Side-chain substitutions in a nanobody directed at an IrrE N-terminal-like domain-containing protein

The starting design is a 117-residue nanobody that meets its target, an IrrE N-terminal-like domain-containing protein, mainly through CDR2 and CDR3. All structures and binding outcomes here are computed, not measured.

Target sequence: MNEYLKAVLNWGFEQGVGYQLCYRLSPVTPSGSNPKSKTVVINMNWHDPAQLPYQAAHEIGHVLNQDSGSLYMFTPSKVRYEGEANKRAIDILVPIYFEDVYPEDANIQEFLDSFHIPEKMRDWATDSIRKYYA

Starting nanobody: DVQLVESGGGVVQPGGSLRLSCVASGYTVSERVTGWYRQAPGKEREKVAHILKYGGTSYADSAKGRFTISRDESKNTVYLQMNSLRPEDTAAYYCRANDRKRDIPYWGQGTLVTVSS

Folding the sequences together gives this model.
């Protein structure tokens, strides 16, 4: 198992978020979450294994964000909830990735490339990294 | 206790190749960021390359296209393959392992590379 995926799942467990590793899903089925059971399901057969830590952090983000309300009981916007989960995923990954990276070695492109994080998240990631080292 | 032992340095002609090895103990090479640094006489120590916990690599501009960092988890060793060597690559080469809490990093003793006609 990817060391970062393991660290993300352990972090989520410490927050009360359980996980299941699924090996039977298609390679194109994204990982998911169940807010009622506070559980994430990680598709271990995902076609881009480097992305799994980001997927796991994203799904943990859905569970944690929904402690303020049920995602499926509200319809403000699925886009907004996905955006907030993406932001939470970055905030979870940054301490895990950078704990042993000295500030002078921190590299935003390297971080994004490590997990295949979309470029649209660059500004949020930059802010999160800056706050982590402050 | 983290220890790093470099080997593979020597004297080579311009255009030649060397492979440096860094044998690690006290940690598994997949658990820490490990890299190669060098210091030429009269110059500051500079990063050459590093390899991340998941295996991603990063290179200084001076090394791109000529040097390759890699690791072998079964031997707990990090390598620097240096090709197309130039006289300006002459330096002491050091292996570095990052500290988990970003305290003082761990350094090897160094291995000397001399590139001359």
């Amino acid at each position: 198992m990817n060391e970062y995926l393991k660290a993300v799942l352990n972090w989520g467990f410490e927050q009360g978020v359980g996980y299941q590793l699924c090996y039977r899903l298609s390679p194109v089925t994204p990982s998911g979450s169940n807010p009622k059971s506070k559980t994430v399901v990680i598709n271990m057969n995902w076609h881009d294994p480097a992305q799994l830590p980001y997927q796991a952090a994203h799904e943990i983000g859905h569970v944690l964000n929904q402690d303020s309300g049920s995602l499926y009981m509200f319809t403000p916007s699925k886009v907004r909830y996905e955006g907030e989960a993406n932001k939470r995923a970055i905030d979870i990954l940054v301490p895990i990735y950078f704990e042993d990276v000295y500030p002078e070695d921190a590299n935003i492109q390297e971080f994004l490339d490590s997990f295949h994080i979309p470029e649209k998240m660059r500004d949020w990631a930059t802010d999160s990294i800056r706050k982590y080292y402050a | 206790d983290v220890q790093l032992v470099e080997s593979g340095g020597g004297v080579v002609q311009p255009g030649g190749s060397l492979r440096l090895s860094c044998v690690a103990s006290g940690y598994t090479v997949s658990e820490r960021v490990t890299g190669w640094y060098r210091q030429a006489p009269g110059k500051e120590r500079e990063k050459v390359a590093h390899i991340l916990k998941y295996g991603g690599t990063s290179y200084a501009d001076s090394a791109k296209g000529r040097f390759t960092i890699s690791r072998d988890e079964s031997k707990n060793t990090v390598y620097l393959q240096m090709n197309s060597l130039r006289p300006e690559d002459t330096a002491a080469y050091y292996c570095r392992a990052n500290d988990r809490k970003r305290d003082i990093p761990y350094w090897g003793q160094g291995t000397l590379v001399t590139v001359s006609s």

Numbering runs sequentially along each chain, without an antibody scheme. The nanobody's CDR3 lies along the target loop from E99 to Y102 and reaches target Y132 and Y133. CDR2 contacts target Y4, Y97 and E110, all in helices, while binder K47 and R96 form salt bridges with target D105. Every substitution is made in the binder, and each candidate is built from the running best and compared with it.

The first candidate is V33T/D103N/I104T. V33 in CDR1 grazes target D100. In CDR3, the backbone of D103 hydrogen-bonds to target Y102, which I104 only brushes. By the model's reckoning, this variant is a stronger binder than the start, and it becomes the running best. T33 hydrogen-bonds to target D100 through both backbone and side chain, although some CDR2 contacts lapse. The new hydroxyl and the removal of a negative charge near an acidic surface may both help, but their effects cannot be separated.

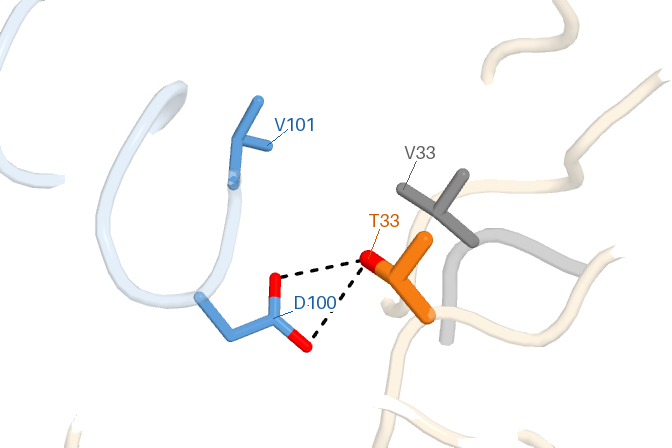
V33T beside target D100 and V101, with the old side chain in gray, the new one in orange and target residues in blue. These views use one predicted model apiece and draw its polar contacts as dashes; a bond that most other predictions lack is treated as absent in the text.

Next comes Y54E/Y59H/N98F. In CDR2, Y54 rests against target E3, Y4 and I96, and Y59 lightly touches target E110. N98 in CDR3 hydrogen-bonds to the target D100 backbone and contacts target Y102. If tested, this candidate is expected to fall far behind the running best. The model finds no reliable placement for it. Losing a ring, adding charge near target E3 and removing a hydrogen-bonding amide are all possible causes.

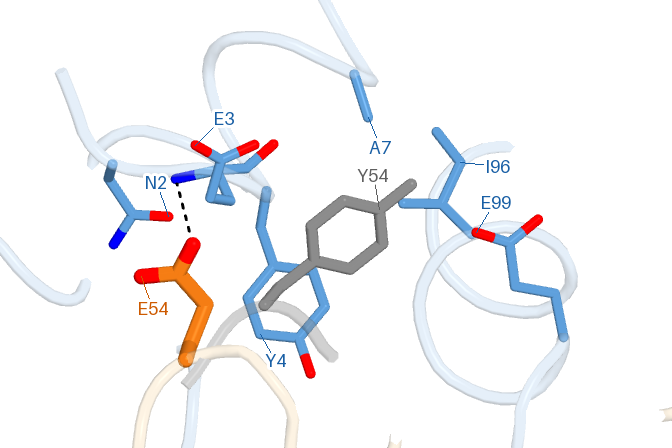
Y54E with target N2, E3, Y4, A7, I96 and E99.

D99P alters a CDR3 residue whose backbone hydrogen-bonds to target Y102. The prediction is that it greatly weakens binding. No dependable complex emerges. Proline lacks an amide hydrogen and restricts backbone angles, so it may prevent the loop from taking its binding shape.

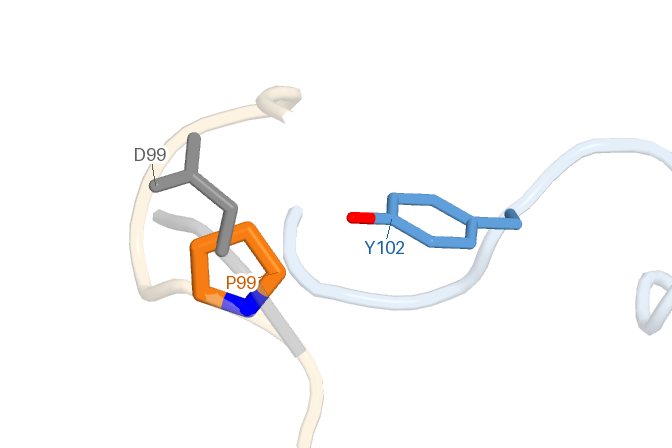
D99P beside target Y102.

Y54N/G56N/R102K spans two loops. Y54 covers target E3, Y4 and I96, and G56 skims target Y4. R102 in CDR3 hydrogen-bonds to target Y132 and the backbone of target F98 and E99, and lies against target D100 to Y102 and Y133. The model rates this variant a much weaker binder than the running best. The pose shifts: N54 retains only target Y4, N56 bonds to target S114, and K102 has no stable partner, while binder R100 moves onto target E99, Y102 and Y132. Any of the substitutions could drive the rearrangement.

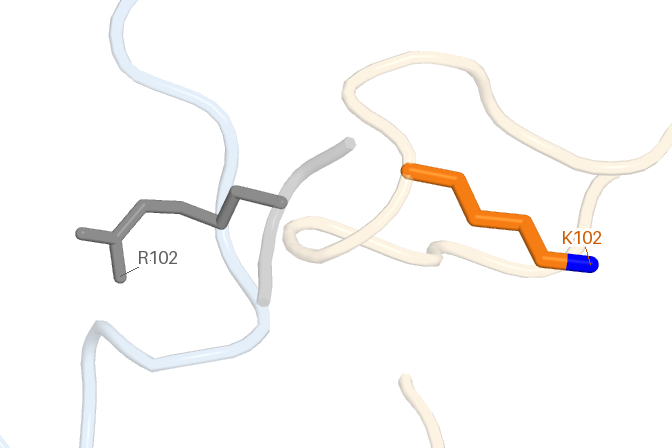
R102K with the old binder overlaid on the new pose, where no target residue is near enough to draw.

R102K is then made alone, replacing the same arginine along the target loop. In a test, it would be expected to finish about level with the running best, which is retained. K102 keeps the hydrogen bond to the target E99 backbone and the packing on target D100 to Y102, but loses target F98, Y132 and Y133. A long, positive side chain apparently suffices, so the preceding loss probably involves the CDR2 substitutions.

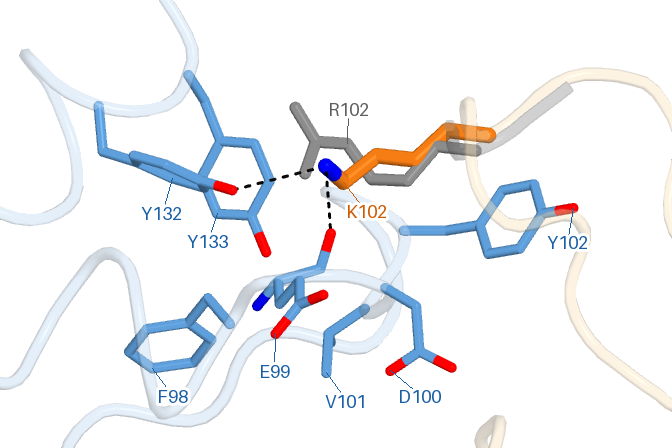
R102K with target F98 to Y102, Y132 and Y133.

L52I/Y54I/S58K is confined to CDR2. L52 sits against target Y97, Y54 against target E3, Y4 and I96, and S58 hydrogen-bonds to target E110. This combination is predicted to weaken binding sharply. Its position on the target is uncertain. The branched isoleucines may fit poorly, or lysine may be too long for the serine's place.

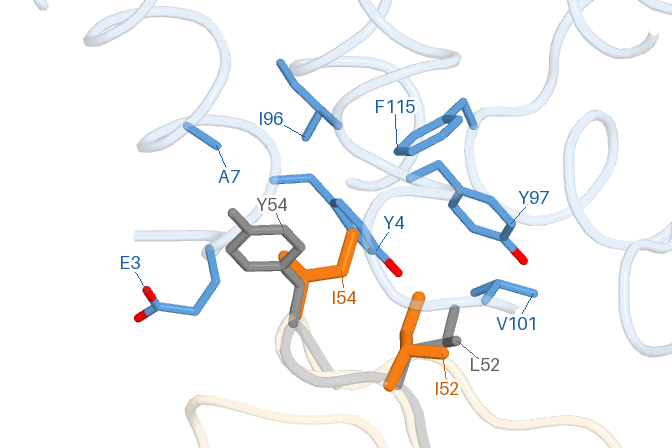
Y54I and L52I overlaid on the earlier design's pose, with target E3, Y4, A7, I96, Y97, V101 and F115.

P105S replaces a CDR3 proline that leans on target Y102. As modelled, the variant binds more strongly than the running best and takes its place. S105 itself hardly touches that tyrosine. Elsewhere, framework Y37 gains a hydrogen bond to target D105, T33 shifts its bond to the target D100 backbone, and binder R102 gives up its bonds to the target backbone. The benefit is probably indirect, perhaps from a loop freer to settle.

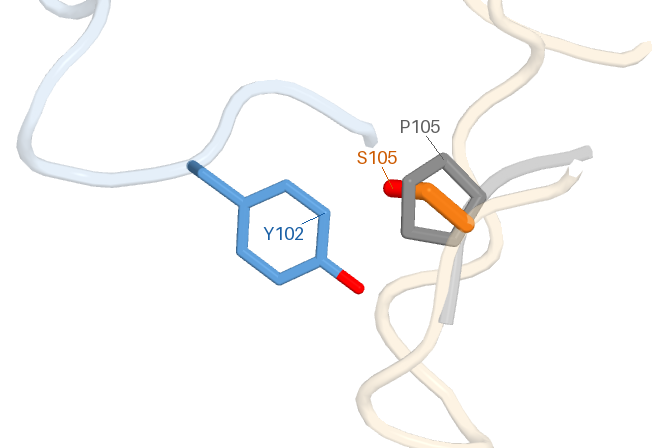
P105S beside target Y102.

H50R lengthens a CDR2 side chain that contacts target D105. On testing, it is expected to trail the running best by a wide margin. R50 adds a salt bridge with target E110 and a hydrogen bond to the target D105 backbone, while binder Y37 loses its bond to that aspartate. The contacts alone do not explain so large a drop, though arginine may crowd the site.

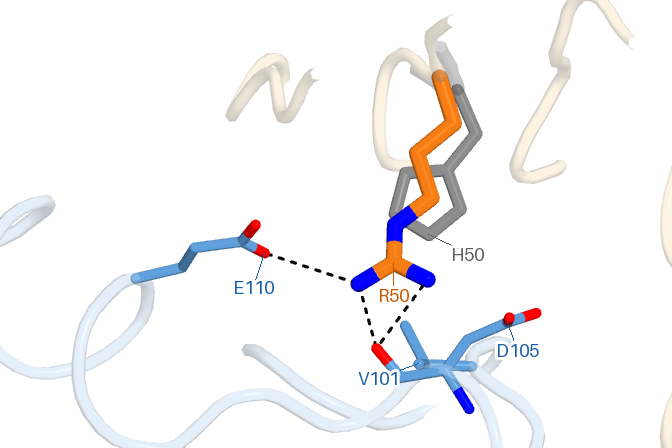
H50R with target V101, D105 and E110.

Y54V removes the CDR2 ring that now spans target E3, Y4, A7 and I96. The calculation points to much weaker binding. V54 reaches only target E3 and Y4, and the backbone of binder G56 loses its hydrogen bond to target Y4. Valine seems too short to cover this helical patch. A need for a large side chain would also fit the earlier candidates carrying glutamate, asparagine or isoleucine here.

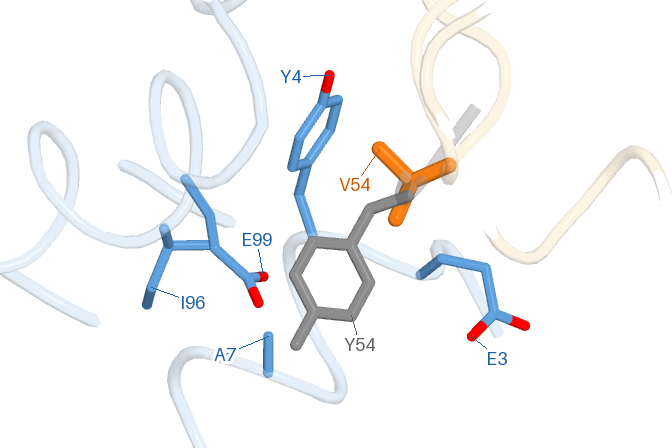
Y54V with target E3, Y4, A7, I96 and E99.

L52Q puts an amide where the CDR2 leucine meets target Y97 and V101. By the model's estimate, the variant is a far stronger binder, and it becomes the running best. Q52 preserves both packing contacts and adds hydrogen bonds to target Y4 and the target Y97 backbone. Glutamine likely succeeds by filling similar space while satisfying polar groups that leucine cannot.

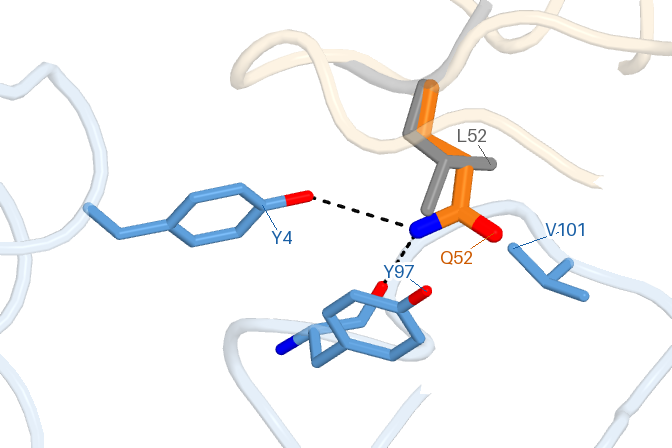
L52Q with target Y4, Y97 and V101.

Q52E/N98K/N103D turns three amides into charges. Q52 bonds to target Y4 and Y97, N98 bonds to the target D100 backbone, and N103 just reaches target Y102. If tested, the candidate should rank far below the running best, according to the prediction. No convincing binding mode is found. Glutamate cannot donate a hydrogen bond as glutamine does, and two new carboxylates approach an acidic target, but no single cause is isolated.

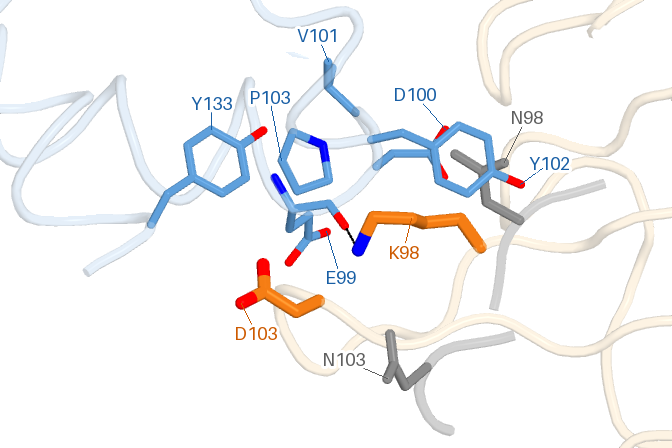
N98K and N103D with target E99 to P103 and Y133.

N98D changes only the CDR3 asparagine that bonds to the target D100 backbone and contacts target Y102. It is predicted to weaken binding severely. The model cannot seat the nanobody with confidence. Aspartate is nearly the same shape, so the likely cause is a lost hydrogen-bond donor or a negative charge near target D100 and D105. A need for a small, neutral amide also fits the phenylalanine and lysine candidates.

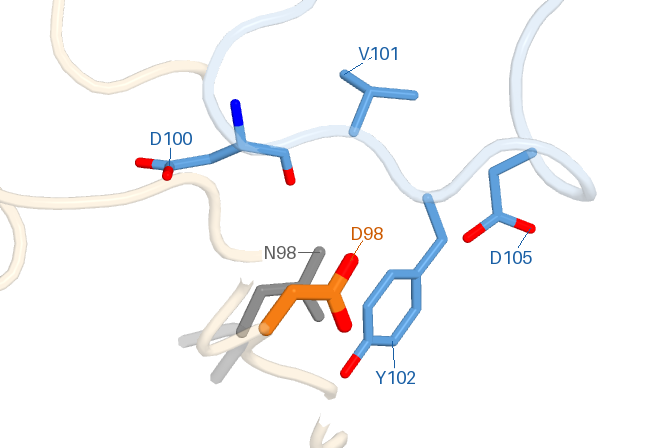
N98D with target D100, V101, Y102 and D105.

S58E replaces the CDR2 serine that hydrogen-bonds to target E110. The model judges this variant a weaker binder than the running best. E58 bonds to target Y97 instead and merely rests against target E110, which also loses its bond to the backbone of binder Y59. Adjacent carboxylates probably repel, and a short, neutral partner appears better suited.

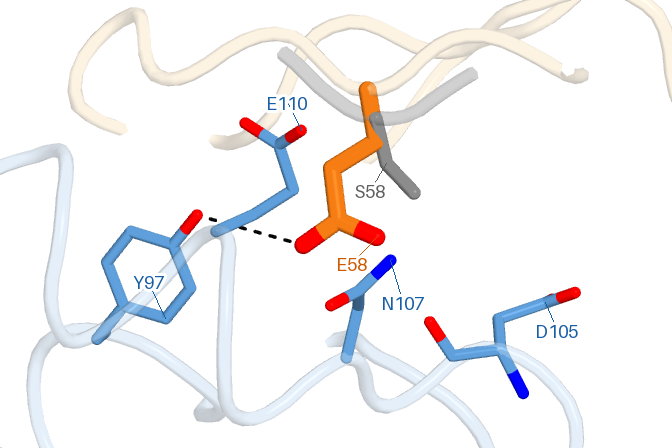
S58E with target Y97, D105, N107 and E110.

T104F enlarges a CDR3 residue whose backbone now hydrogen-bonds to target Y102. A test is expected to place it roughly even with the running best, and it is not carried forward. F104 keeps that bond and adds no contact. The side chain seems to matter little, consistent with an interaction made by the main chain.

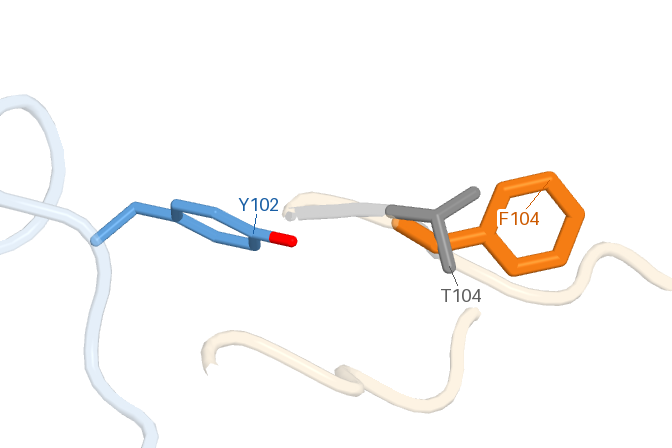
T104F beside target Y102.

Y59N shrinks a CDR2 residue that bonds to target E110 through its backbone. Predicted binding is essentially unchanged, so the running best stands. N59 makes the same bond, which suggests that the ring is dispensable.

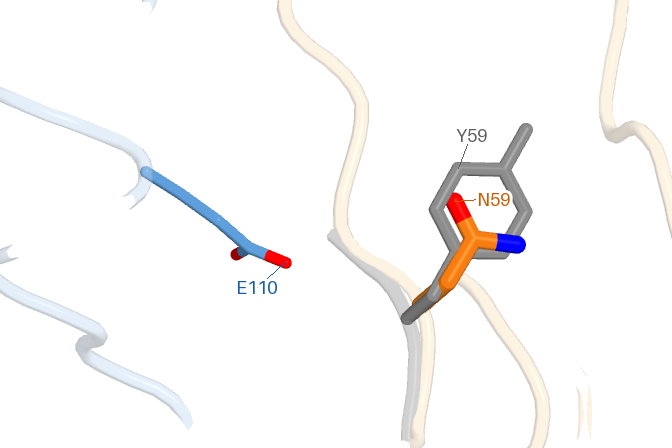
Y59N beside target E110.

R32Y replaces a CDR1 arginine in marginal contact with target D100. In the model, the variant binds less well than the running best. Y32 is equally marginal, and among several small rearrangements the backbone of binder D99 loses its bond to target Y102. Arginine may offer longer-range attraction to the acidic loop or support CDR3, but the contacts do not settle this.

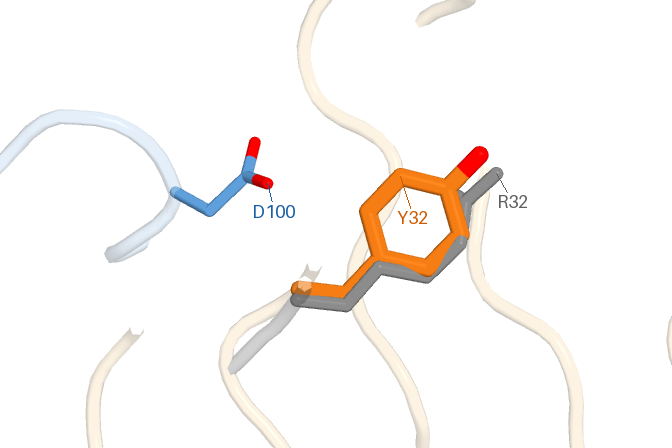
R32Y beside target D100.

In E31A/Y59P/D99K, E31 of CDR1 lies at the fringe of target D100, while the backbones of Y59 and D99 bond to target E110 and Y102, respectively. If tested, this candidate is expected to come out far behind the running best. It yields no trustworthy pose. Proline may disrupt the backbone bond that asparagine preserves at position 59, and reversing the charge at 99 may reshape CDR3. Neither is isolated from the other or from E31A.

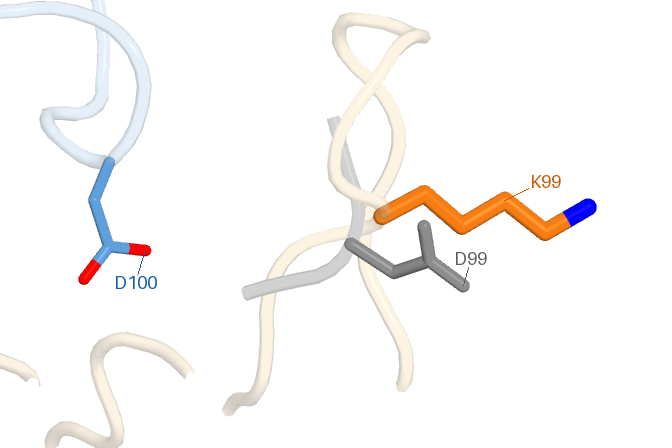
D99K beside target D100.

The overall best design carries V33T/L52Q/D103N/I104T/P105S. It is predicted to bind far more strongly than the start, with a confidently modelled interface. In this complex, binder R100 lies along the target loop and reaches target Y132 and Y133, the role that binder R102 has at the start.

Final nanobody: DVQLVESGGGVVQPGGSLRLSCVASGYTVSERTTGWYRQAPGKEREKVAHIQKYGGTSYADSAKGRFTISRDESKNTVYLQMNSLRPEDTAAYYCRANDRKRNTSYWGQGTLVTVSS

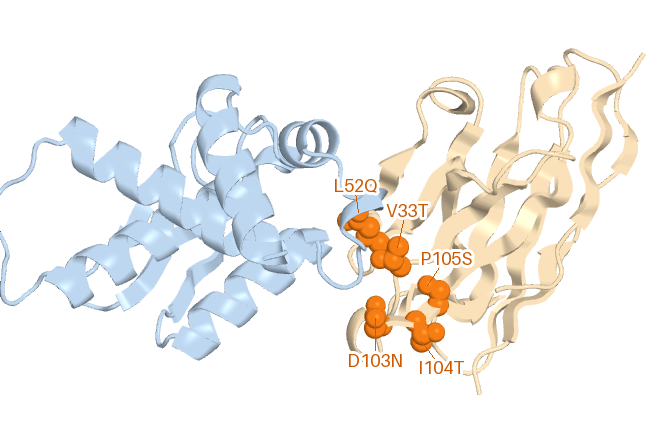
The final complex, with the target in pale blue, the binder in pale orange and side chains that differ from the start as orange spheres.

For this target, the predictions favor a large aromatic side chain at binder position 54, covering target E3, Y4, A7 and I96, and glutamine at 52, bonding to target Y4 and Y97. Against the target loop, they favor asparagine at 98 and an undisturbed backbone at 99, accompanied by threonine at 33 and a long, basic CDR3 side chain. Serine suits 58, opposite target E110, and is preferred to proline at 105, while binder Y37 and R96 engage target D105. Positions 59 and 104 bond through the backbone and tolerate asparagine and phenylalanine, respectively. The predictions argue against negative charge at 58 or 98, proline at 99, a smaller residue at 54, tyrosine in place of R32, and arginine at 50, even though it adds a salt bridge.